# Designing an antibody Fv against a RelE/ParE family toxin

The target is a type II toxin-antitoxin system RelE/ParE family toxin from a Verrucomicrobiota bacterium.

Target sequence: MRKPLVVNPEALERLASLSQASRQLCLDAIFGLVEAFGRPHVHSGLSIRKLRPSVFECRAGLDLRILFRDRPESLQVAFIGTHDEVQHELKRGKYG

Starting Fv, numbered sequentially along each chain: VH: EVQLQQSGTVLARPGTSVKMSCKASGYTSSRSSSHWVKQRPGQGLEWIGSIFTLLRFTNYKQKFKGKAKLTAVTSASTAYMEVNSLTNEDSAVYYCTRQRYQGKSNYWGQGTLVTVSA VL: DIQMTQTTSSLSASLGDRVTIGCRASQDIGNYLNWYQQKPDGAVRLLIYYSTQLHSGVPSRFSGSGSGTHFSLTISNLEQEDIGTYFCHQDDYFPETFGSGTKLEIK

Computed backbone of the complex, before any changes:
């Protein structure tokens, strides 16, 4: 049984601010996480990378990354940004 | 072929709310969005907002934030819009549209006429 | 917000004519420009998406062109059923926006 997906308000706001091209890439990646994450034998081409014990990223096209958390009750999309923006976000200390 | 059937005409009093529906038949997808469009008599089309069904991600034109509420029931292939605190300015035909989020196509409902009068 | 401008509000033409309706965006929207037809009874349908792509079931006498900020819809060999109002629509950035429409009448 797949965990429910939760998208943080900040990530939703970023998603709403993107061009359709970038938004589609992010939506493709997010829908891919719903299908693939938690299935150890499924590789989706999302380039999922572990950054912290419960914090991961995947790619959305060439420039954007999706930062997500694997929580006990949900898969949480926490942040959407460029590589540099994700690195800055990770330094804020709320991701362990 | 997708067909969208919208709920019927509403005569409403000022200050009340209306909830209208938009049911898709012939095809359904969890990877779709529903959009709502307002048209006042003799005027053009105005986008209200959208809901991405699987994510329940909603986005509204600023003037409709807090005024319109979009929801969806995926199992029934139905999108809903509720408009609150009705005034004469809300008298309009409201269209729903549906498209795949990756879609190269969208489909329109027949419209729901809402008339607000004392 | 992206403003979509259709400077021609109404157009009168004869059967068999070729008509062109223009639309201008206030900023670059790439090819994320759609065209809709609204019939006199209010029914709306998609004609063209992504600036140039003909939607399924739409006659080939409809064509779209343009990219960036300047777009047009061309109707060749005008038929009686083409009466209605034509709207351009951008869906690149939220909020999505429409042009004010061009009403086409057949004389």
């Amino acid at each position: 049984m797949r965990k429910p997906l939760v998208v943080n308000p900040e990530a939703l706001e970023r998603l709403a601010s993107l061009s359709q091209a970038s938004r589609q890439l992010c939506l493709d990646a997010i829908f891919g996480l719903v299908e693939a994450f938690g299935r150890p034998h499924v590789h989706s081409g999302l380039s999922i990378r572990k950054l912290r014990p419960s914090v991961f990223e995947c790619r959305a096209g060439l420039d954007l990354r999706i930062l997500f958390r694997d929580r006990p009750e949900s898969l949480q999309v926490a942040f959407i940004g460029t590589h540099d923006e994700v690195q800055h976000e990770l330094k804020r200390g709320k991701y362990g | 072929e997708v067909q969208l059937q919208q709920s019927g005409t509403v005569l409403a009093r000022p200050g009340t709310s209306v909830k209208m529906s938009c049911k898709a038949s012939g095809y359904t997808s969890s990877r779709s969005s529903s959009h709502w469009v307002k048209q006042r008599p003799g005027q053009g089309l105005e986008w209200i907002g959208s809901i991405f069904t699987l994510l329940r991600f909603t986005n509204y034109k600023q003037k409709f934030k807090g005024k319109a509420k979009l929801t969806a029931v995926t199992s029934a292939s139905t999108a809903y819009m509720e408009v609150n605190s009705l005034t004469n300015e809300d008298s309009a035909v409201y269209y729903c549209t549906r498209q795949r989020y990756q879609g190269k196509s969208n489909y329109w409902g027949q419209g729901t006429l809402v008339t607000v009068s004392a | 917000d992206i403003q979509m401008t259709q400077t021609t509000s109404s157009l009168s033409a004869s059967l068999g004519d070729r008509v062109t309706i223009g639309c201008r965006a206030s900023q670059d929207i790439g090819n994320y420009l759609n065209w809709y037809q609204q019939k006199p009874d209010g029914a709306v349908r998609l004609l063209i998406y992504y600036s140039t792509q003909l939607h399924s079931g739409v006659p080939s006498r409809f064509s779209g062109s343009g990219s960036g900020t300047h777009f047009s819809l061309t109707i060749s060999n005008l038929e009686q059923e083409d009466i209605g109002t034509y709207f351009c629509h951008q869906d690149d950035y939220f909020p999505e926006t429409f042009g004010s429409g061009t009403k086409l009448e057949i004389k």

None of these binders was made or tested, so every structure and binding effect here is a prediction.

## Light-chain tyrosine 93 to arginine

Q: Light-chain Tyr93, in CDR-L3, rests against the target's loop residues Leu18 and Ser19. Is predicted binding preserved with arginine here?

A: Preserved and improved, so this variant replaces the starting design as the incumbent, the best so far. Arg93 stays against Ser19 and hydrogen-bonds to the target's Ser17 backbone, while light-chain Asp92 gains contact with Ser19. Arginine's long reach to a backbone carbonyl may explain the gain, which comes despite heavy-chain Tyr101 losing its hold on target Asp28.

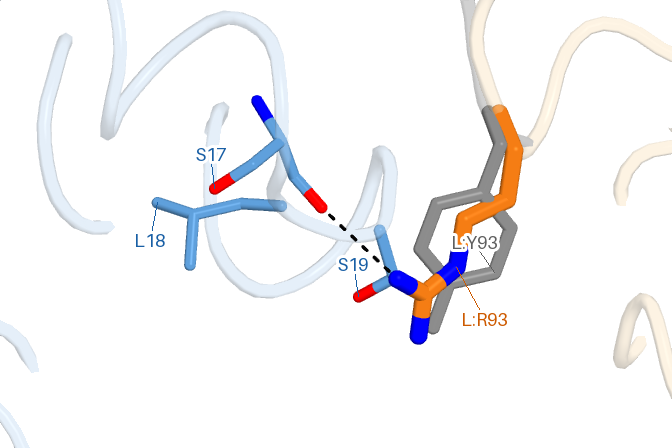
Light-chain tyrosine 93 to arginine beside target Ser17, Leu18 and Ser19, with the old side chain gray, the new one orange and the target's residues blue. Here and below, any dashes link polar atoms that lie close in one sampled model; the text goes by what most predictions agree on, which may be fewer bonds.

## Heavy-chain leucine 55 to phenylalanine

Q: Heavy-chain Leu55, in CDR-H2, touches the target's helical residues Leu27 and Phe31. Should phenylalanine here be considered a predicted downgrade?

A: No, essentially a lateral move, and the incumbent stays. The ring keeps Leu27, leaves Phe31 and reaches target Leu5 and Val7 in a strand, plus helical Leu12 and Leu15. Heavy-chain Tyr101 also regains Asp28. The wider contact brings no clear benefit, suggesting that leucine is already sufficient.

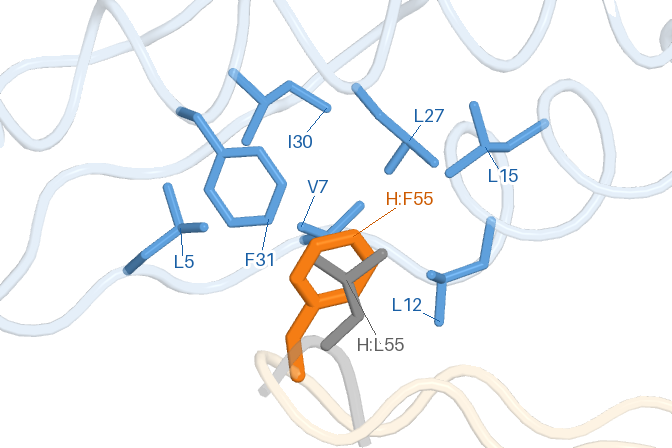
Heavy-chain leucine 55 to phenylalanine among target Leu5, Val7, Leu12, Leu15, Leu27 and Phe31.

## Light-chain aspartate 92 to glycine

Q: Light-chain Asp92, in CDR-L3, touches target Ser19 and hydrogen-bonds to the Gln20 backbone through both its side chain and its own backbone. Does predicted binding go down with glycine?

A: Yes, it drops sharply. The variant cannot be placed reliably on the target, so its contacts are unknown. Glycine removes the carboxylate and adds flexibility, which could undermine both kinds of hydrogen bond.

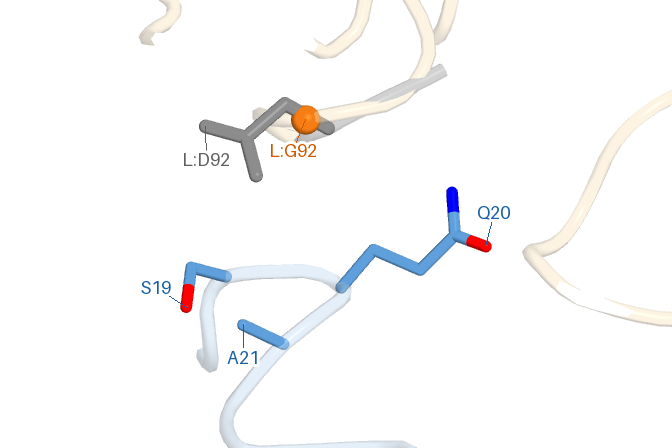
Light-chain aspartate 92 to glycine, laid onto the incumbent's pose beside target Ser19, Gln20 and Ala21.

## Heavy-chain leucine 55 to tryptophan

Q: Heavy-chain Leu55 lies against target Leu27 and Phe31. Is tryptophan a neutral change for predicted binding?

A: Yes, neutral, and leucine stays. Trp55 keeps those contacts and adds target Val7 and Leu12, while heavy-chain Phe57 reaches Glu13. Elsewhere, heavy-chain Arg31 loses a salt bridge with target Glu35, and light-chain Asp91 loses a hydrogen bond to Gln20. Gains and losses may cancel, but the site appears to have room for a bulky ring.

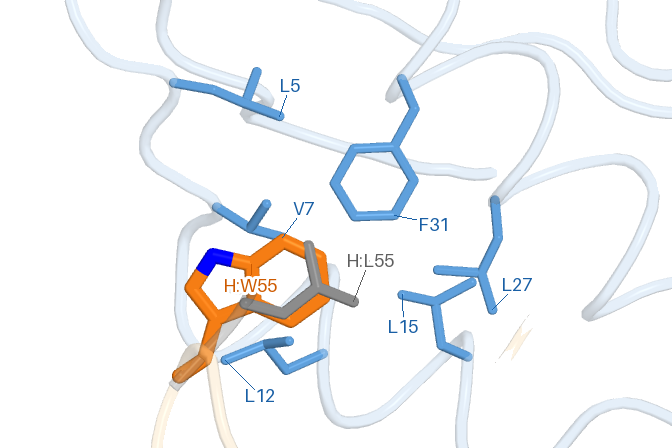
Heavy-chain leucine 55 to tryptophan near target Val7, Leu12, Leu27 and Phe31.

## Heavy-chain leucine 54 to alanine

Q: Heavy-chain Leu54, in CDR-H2, leans on target Phe31. Is predicted binding preserved in the alanine variant?

A: Yes, essentially preserved, with no gain to displace the incumbent. Ala54 still touches Phe31, so the outer part of the leucine probably contributes little.

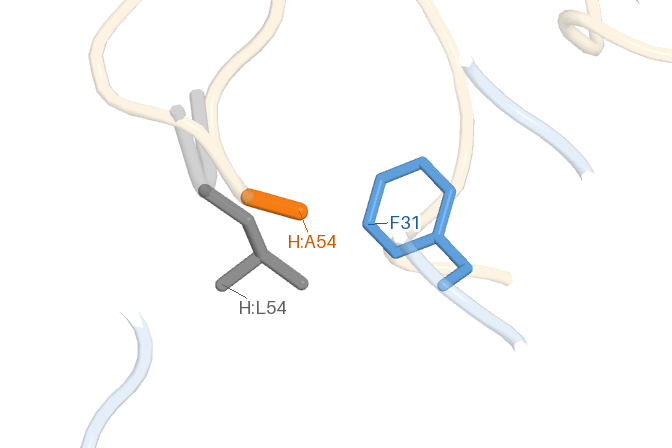
Heavy-chain leucine 54 to alanine beside target Phe31.

## Heavy-chain arginine 31 to tyrosine

Q: Heavy-chain Arg31, in CDR-H1, lies against target Phe31 and forms a salt bridge with Glu35. Would tyrosine be a predicted downgrade from the incumbent?

A: Yes, a large one. Tyr31 keeps the Phe31 contact but has no positive charge to pair with Glu35. Heavy-chain Tyr101 gains contacts with target Gln24 and Asp28 without rescuing the variant. The lost charge probably matters, though the salt bridge alone may not explain it, since the Trp55 variant loses that bond at no net cost.

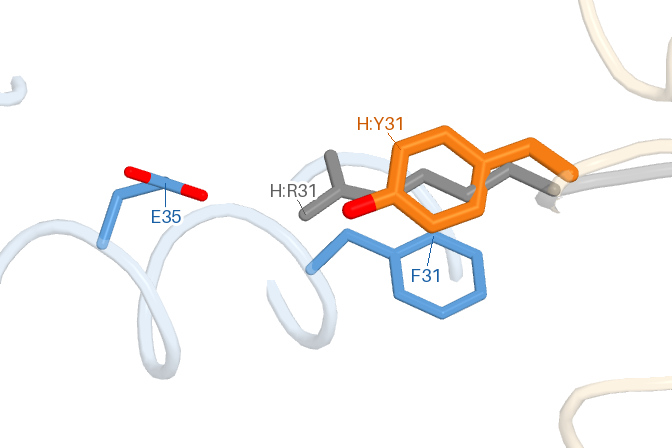
Heavy-chain arginine 31 to tyrosine near target Phe31 and Glu35.

## Light-chain phenylalanine 94 to aspartate

Q: Light-chain Phe94, in CDR-L3, sits against the target's helical residues Ala16 and Arg23. After a mutation to aspartate, does predicted binding fall?

A: Yes, steeply, and no dependable binding arrangement emerges. Although aspartate could in principle pair with Arg23, this spot seems to need a broad nonpolar surface against the alanine methyl and the arginine's hydrocarbon stem.

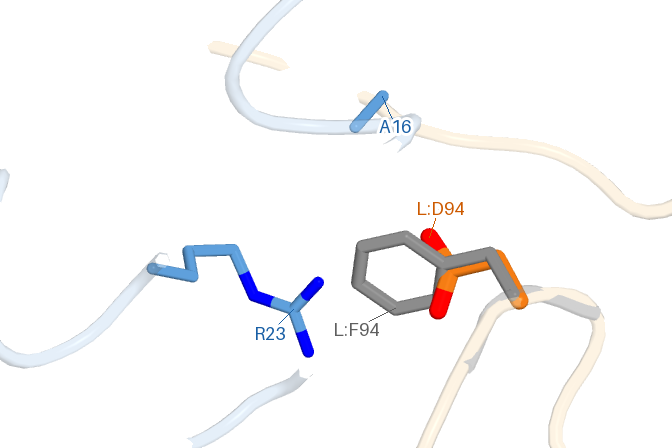
Light-chain phenylalanine 94 to aspartate, laid onto the incumbent's pose near target Ala16 and Arg23.

## Heavy-chain arginine 31 to aspartate

Q: Heavy-chain Arg31 touches target Phe31 and pairs with Glu35. Is aspartate neutral as far as predicted binding goes?

A: No, it is strongly detrimental. Asp31 makes no lasting contact with the target. It is probably too short to cover Phe31, and its negative charge may be repelled by Glu35.

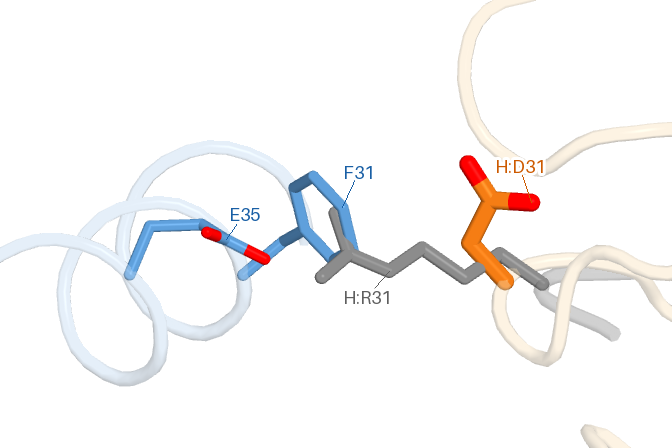
Heavy-chain arginine 31 to aspartate with target Phe31 and Glu35.

## Light-chain tyrosine 32 to methionine

Q: Light-chain Tyr32, in CDR-L1, covers the target's helical residues Gln20 and Ala21. Does methionine preserve predicted binding?

A: No, it is reduced. Met32 touches the same residues, so the contacts alone do not explain the loss. A flexible chain may support this surface less well than a flat, rigid ring.

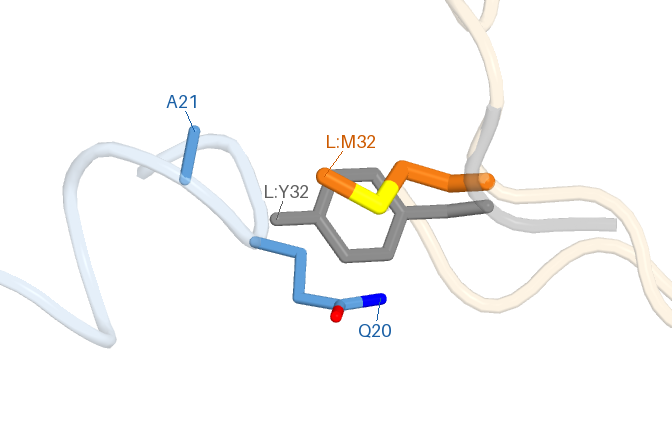
Light-chain tyrosine 32 to methionine against target Gln20 and Ala21.

## Heavy-chain lysine 104 to asparagine

Q: Heavy-chain Lys104, in CDR-H3, has no consistent contact with the target. Should the asparagine variant count as a predicted downgrade?

A: No, it is about level, and lysine is retained. Asn104 forms a hydrogen bond to target Gln24. Such a bond may gain little because both amides must give up bonds to water to make it.

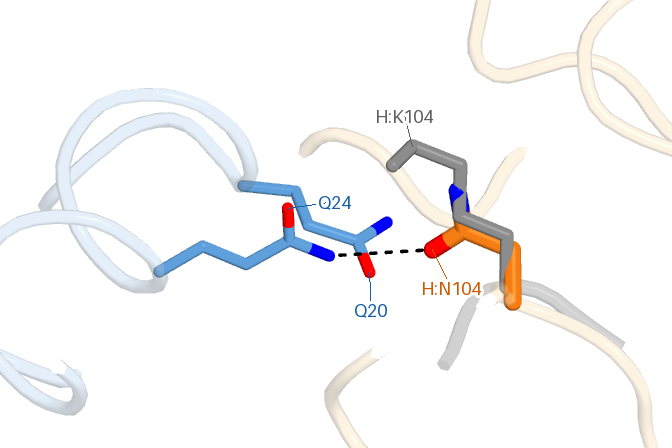
Heavy-chain lysine 104 to asparagine near target Gln20 and Gln24.

## Light-chain phenylalanine 94 to serine

Q: The ring of light-chain Phe94 meets target Ala16 and Arg23. Does predicted binding decline with serine in its place?

A: Yes, severely, and the Fv's position on the target is uncertain. Serine is uncharged yet fares badly like aspartate, which points to loss of the large hydrophobic ring as the shared cause.

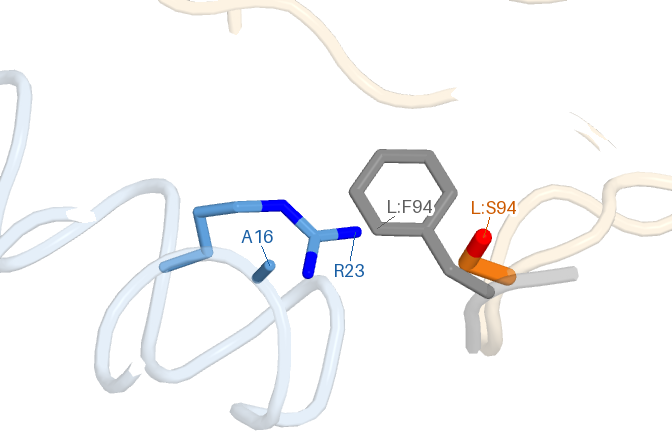
Light-chain phenylalanine 94 to serine, laid onto the incumbent's pose near target Ala16 and Arg23.

## Heavy-chain arginine 31 to leucine

Q: Heavy-chain Arg31 engages both Phe31 and Glu35 on the target. Is a mutation to leucine predicted to be neutral?

A: No, it is highly detrimental. Leu31 still touches Phe31, and heavy-chain Tyr101 gains hydrogen bonds to target Asp28, but the salt bridge is gone. Aromatic, acidic and aliphatic replacements all fare badly, suggesting that this position needs arginine's combination of length and positive charge.

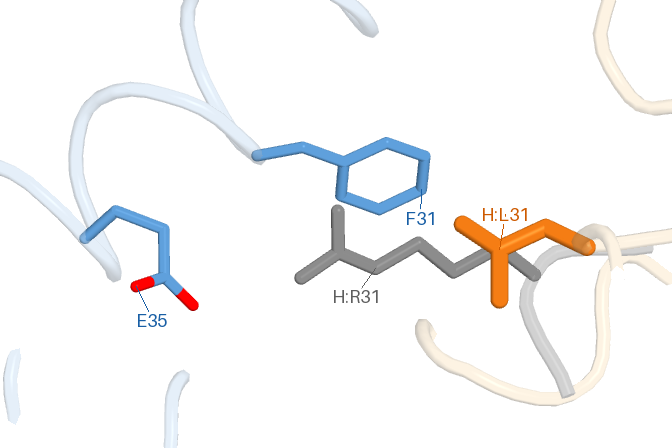
Heavy-chain arginine 31 to leucine beside target Phe31 and Glu35.

## Light-chain aspartate 91 to asparagine

Q: Light-chain Asp91, in CDR-L3, hydrogen-bonds to target Gln20 through its backbone and side chain. Is predicted binding preserved with asparagine?

A: Preserved and improved. This variant, which also carries light-chain Arg93, becomes the incumbent. Asn91 only grazes Gln20, while heavy-chain Phe52 gains contact with target Phe31 and heavy-chain Tyr101 hydrogen-bonds to Asp28. That last bond also appears in poor variants, so it is unlikely to be the whole explanation. A neutral amide may be easier to bury than a carboxylate, or may let the loops settle differently.

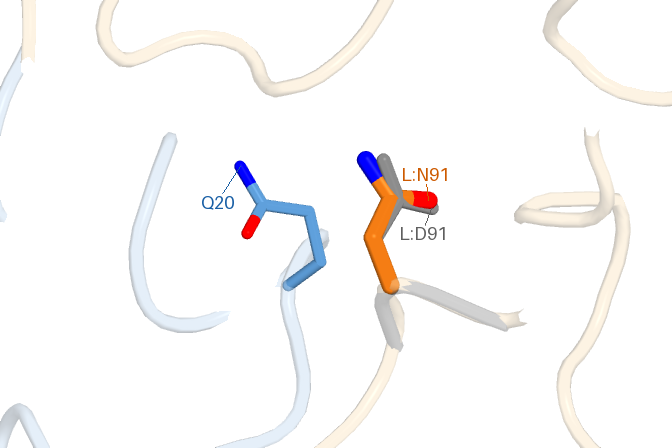
Light-chain aspartate 91 to asparagine beside target Gln20.

## Heavy-chain leucine 55 to isoleucine

Q: In the new incumbent, heavy-chain Leu55 only brushes target Leu5, Val7, Leu12, Leu27 and Phe31. Is isoleucine a predicted downgrade?

A: No, a sideways step, so leucine remains. Ile55 settles against Val7. Leucine, isoleucine, phenylalanine and tryptophan behaving alike suggests that this hydrophobic patch demands no particular shape.

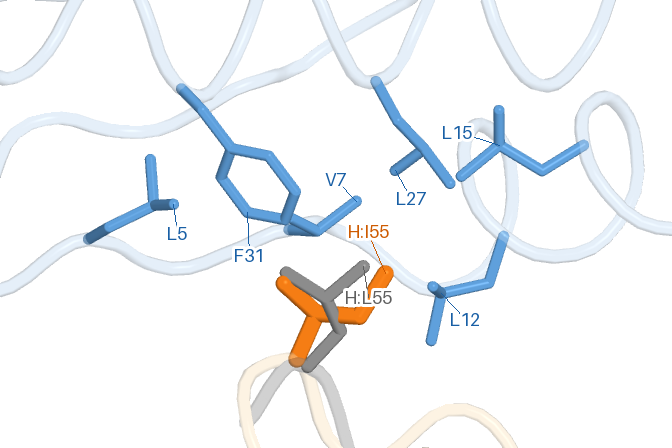
Heavy-chain leucine 55 to isoleucine near target Leu5, Val7, Leu12, Leu27 and Phe31.

## Light-chain tyrosine 32 to leucine

Q: Light-chain Tyr32 still spans target Gln20 and Ala21. Does predicted binding go down in the leucine variant?

A: Yes, a long way. Leu32 keeps Gln20 but loses Ala21. New contacts from heavy-chain Leu55 to target Leu27, and from the heavy-chain Tyr101 backbone to Gln24, do not compensate. Together with methionine, this suggests that hydrophobicity alone is insufficient, and the shorter, branched leucine may cover the surface especially poorly.

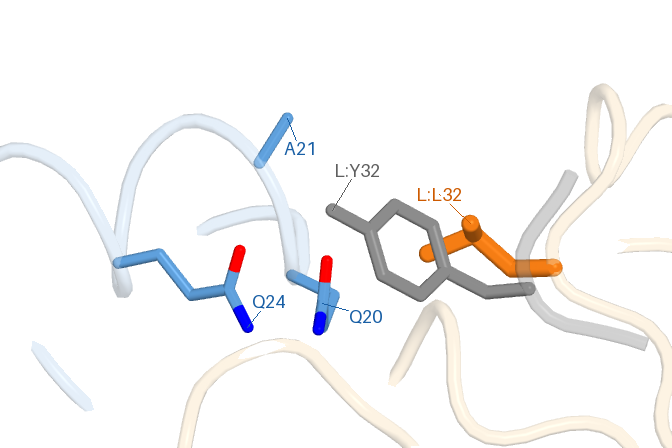
Light-chain tyrosine 32 to leucine near target Gln20, Ala21 and Gln24.

## Light-chain tyrosine 32 to tryptophan

Q: Light-chain Tyr32 rests on target Gln20 and Ala21. Is tryptophan a neutral change for predicted binding?

A: Yes, neutral, and the incumbent keeps tyrosine. Trp32 touches both residues. Since it matches tyrosine where methionine and leucine fall short, the important feature is probably an aromatic face rather than the hydroxyl.

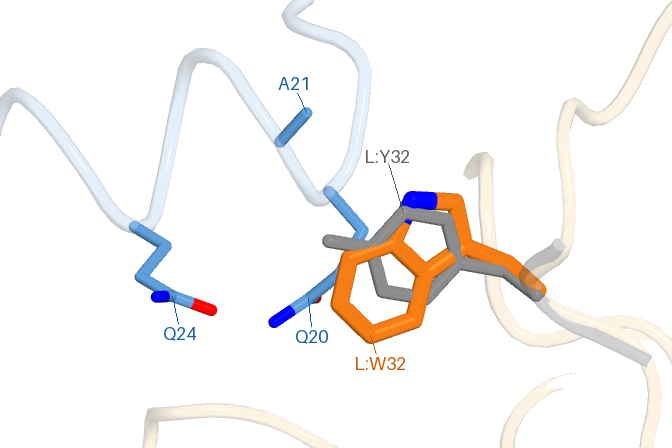
Light-chain tyrosine 32 to tryptophan near target Gln20, Ala21 and Gln24.

## The final design and what the target wants

The best design carries two light-chain mutations, tyrosine 93 to arginine and aspartate 91 to asparagine. It is predicted to bind better than the starting Fv, and its interface is modelled with confidence.

Final sequence: VH: EVQLQQSGTVLARPGTSVKMSCKASGYTSSRSSSHWVKQRPGQGLEWIGSIFTLLRFTNYKQKFKGKAKLTAVTSASTAYMEVNSLTNEDSAVYYCTRQRYQGKSNYWGQGTLVTVSA VL: DIQMTQTTSSLSASLGDRVTIGCRASQDIGNYLNWYQQKPDGAVRLLIYYSTQLHSGVPSRFSGSGSGTHFSLTISNLEQEDIGTYFCHQNDRFPETFGSGTKLEIK

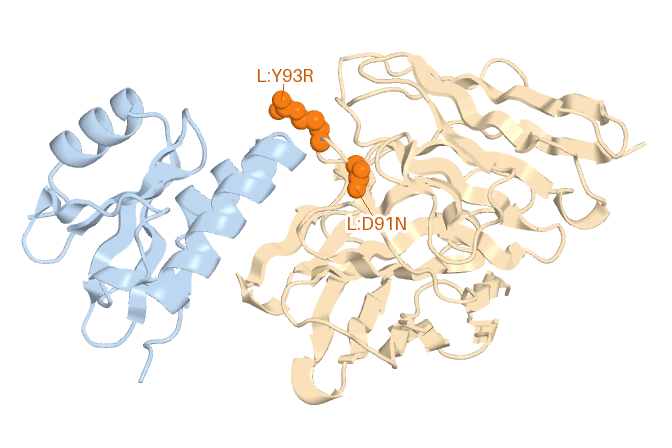
The final complex, with the target pale blue, the binder pale orange and the side chains that differ from the start as orange spheres.

Along the target's stretch from Ala16 to Arg23, the predictions favor a specific set of light-chain residues: an aromatic ring at 32 over Gln20 and Ala21, neutral Asn91, Asp92 holding the Gln20 backbone, Arg93 reaching the Ser17 backbone, and Phe94 against Ala16 and Arg23.

On the heavy chain, they favor Arg31 against target Phe31, although its salt bridge to Glu35 is not a steady feature of the final model. Heavy-chain Phe52 also meets Phe31, Phe57 covers Leu12, Leu15 and Ala16, and Tyr101 and Gln102 engage the helical surface around Gln20 and Gln24, but these four are never mutated, so their requirements are unknown. Heavy-chain position 54 tolerates alanine, 55 accepts varied hydrophobic side chains, and 104 accepts asparagine, all without clear gain.

The predictions argue against glycine at light-chain 92, small polar residues at light-chain 94, aliphatic side chains at light-chain 32, and tyrosine, aspartate or leucine at heavy-chain 31. They favor keeping the chemistry at these sensitive positions over simply adding contacts elsewhere.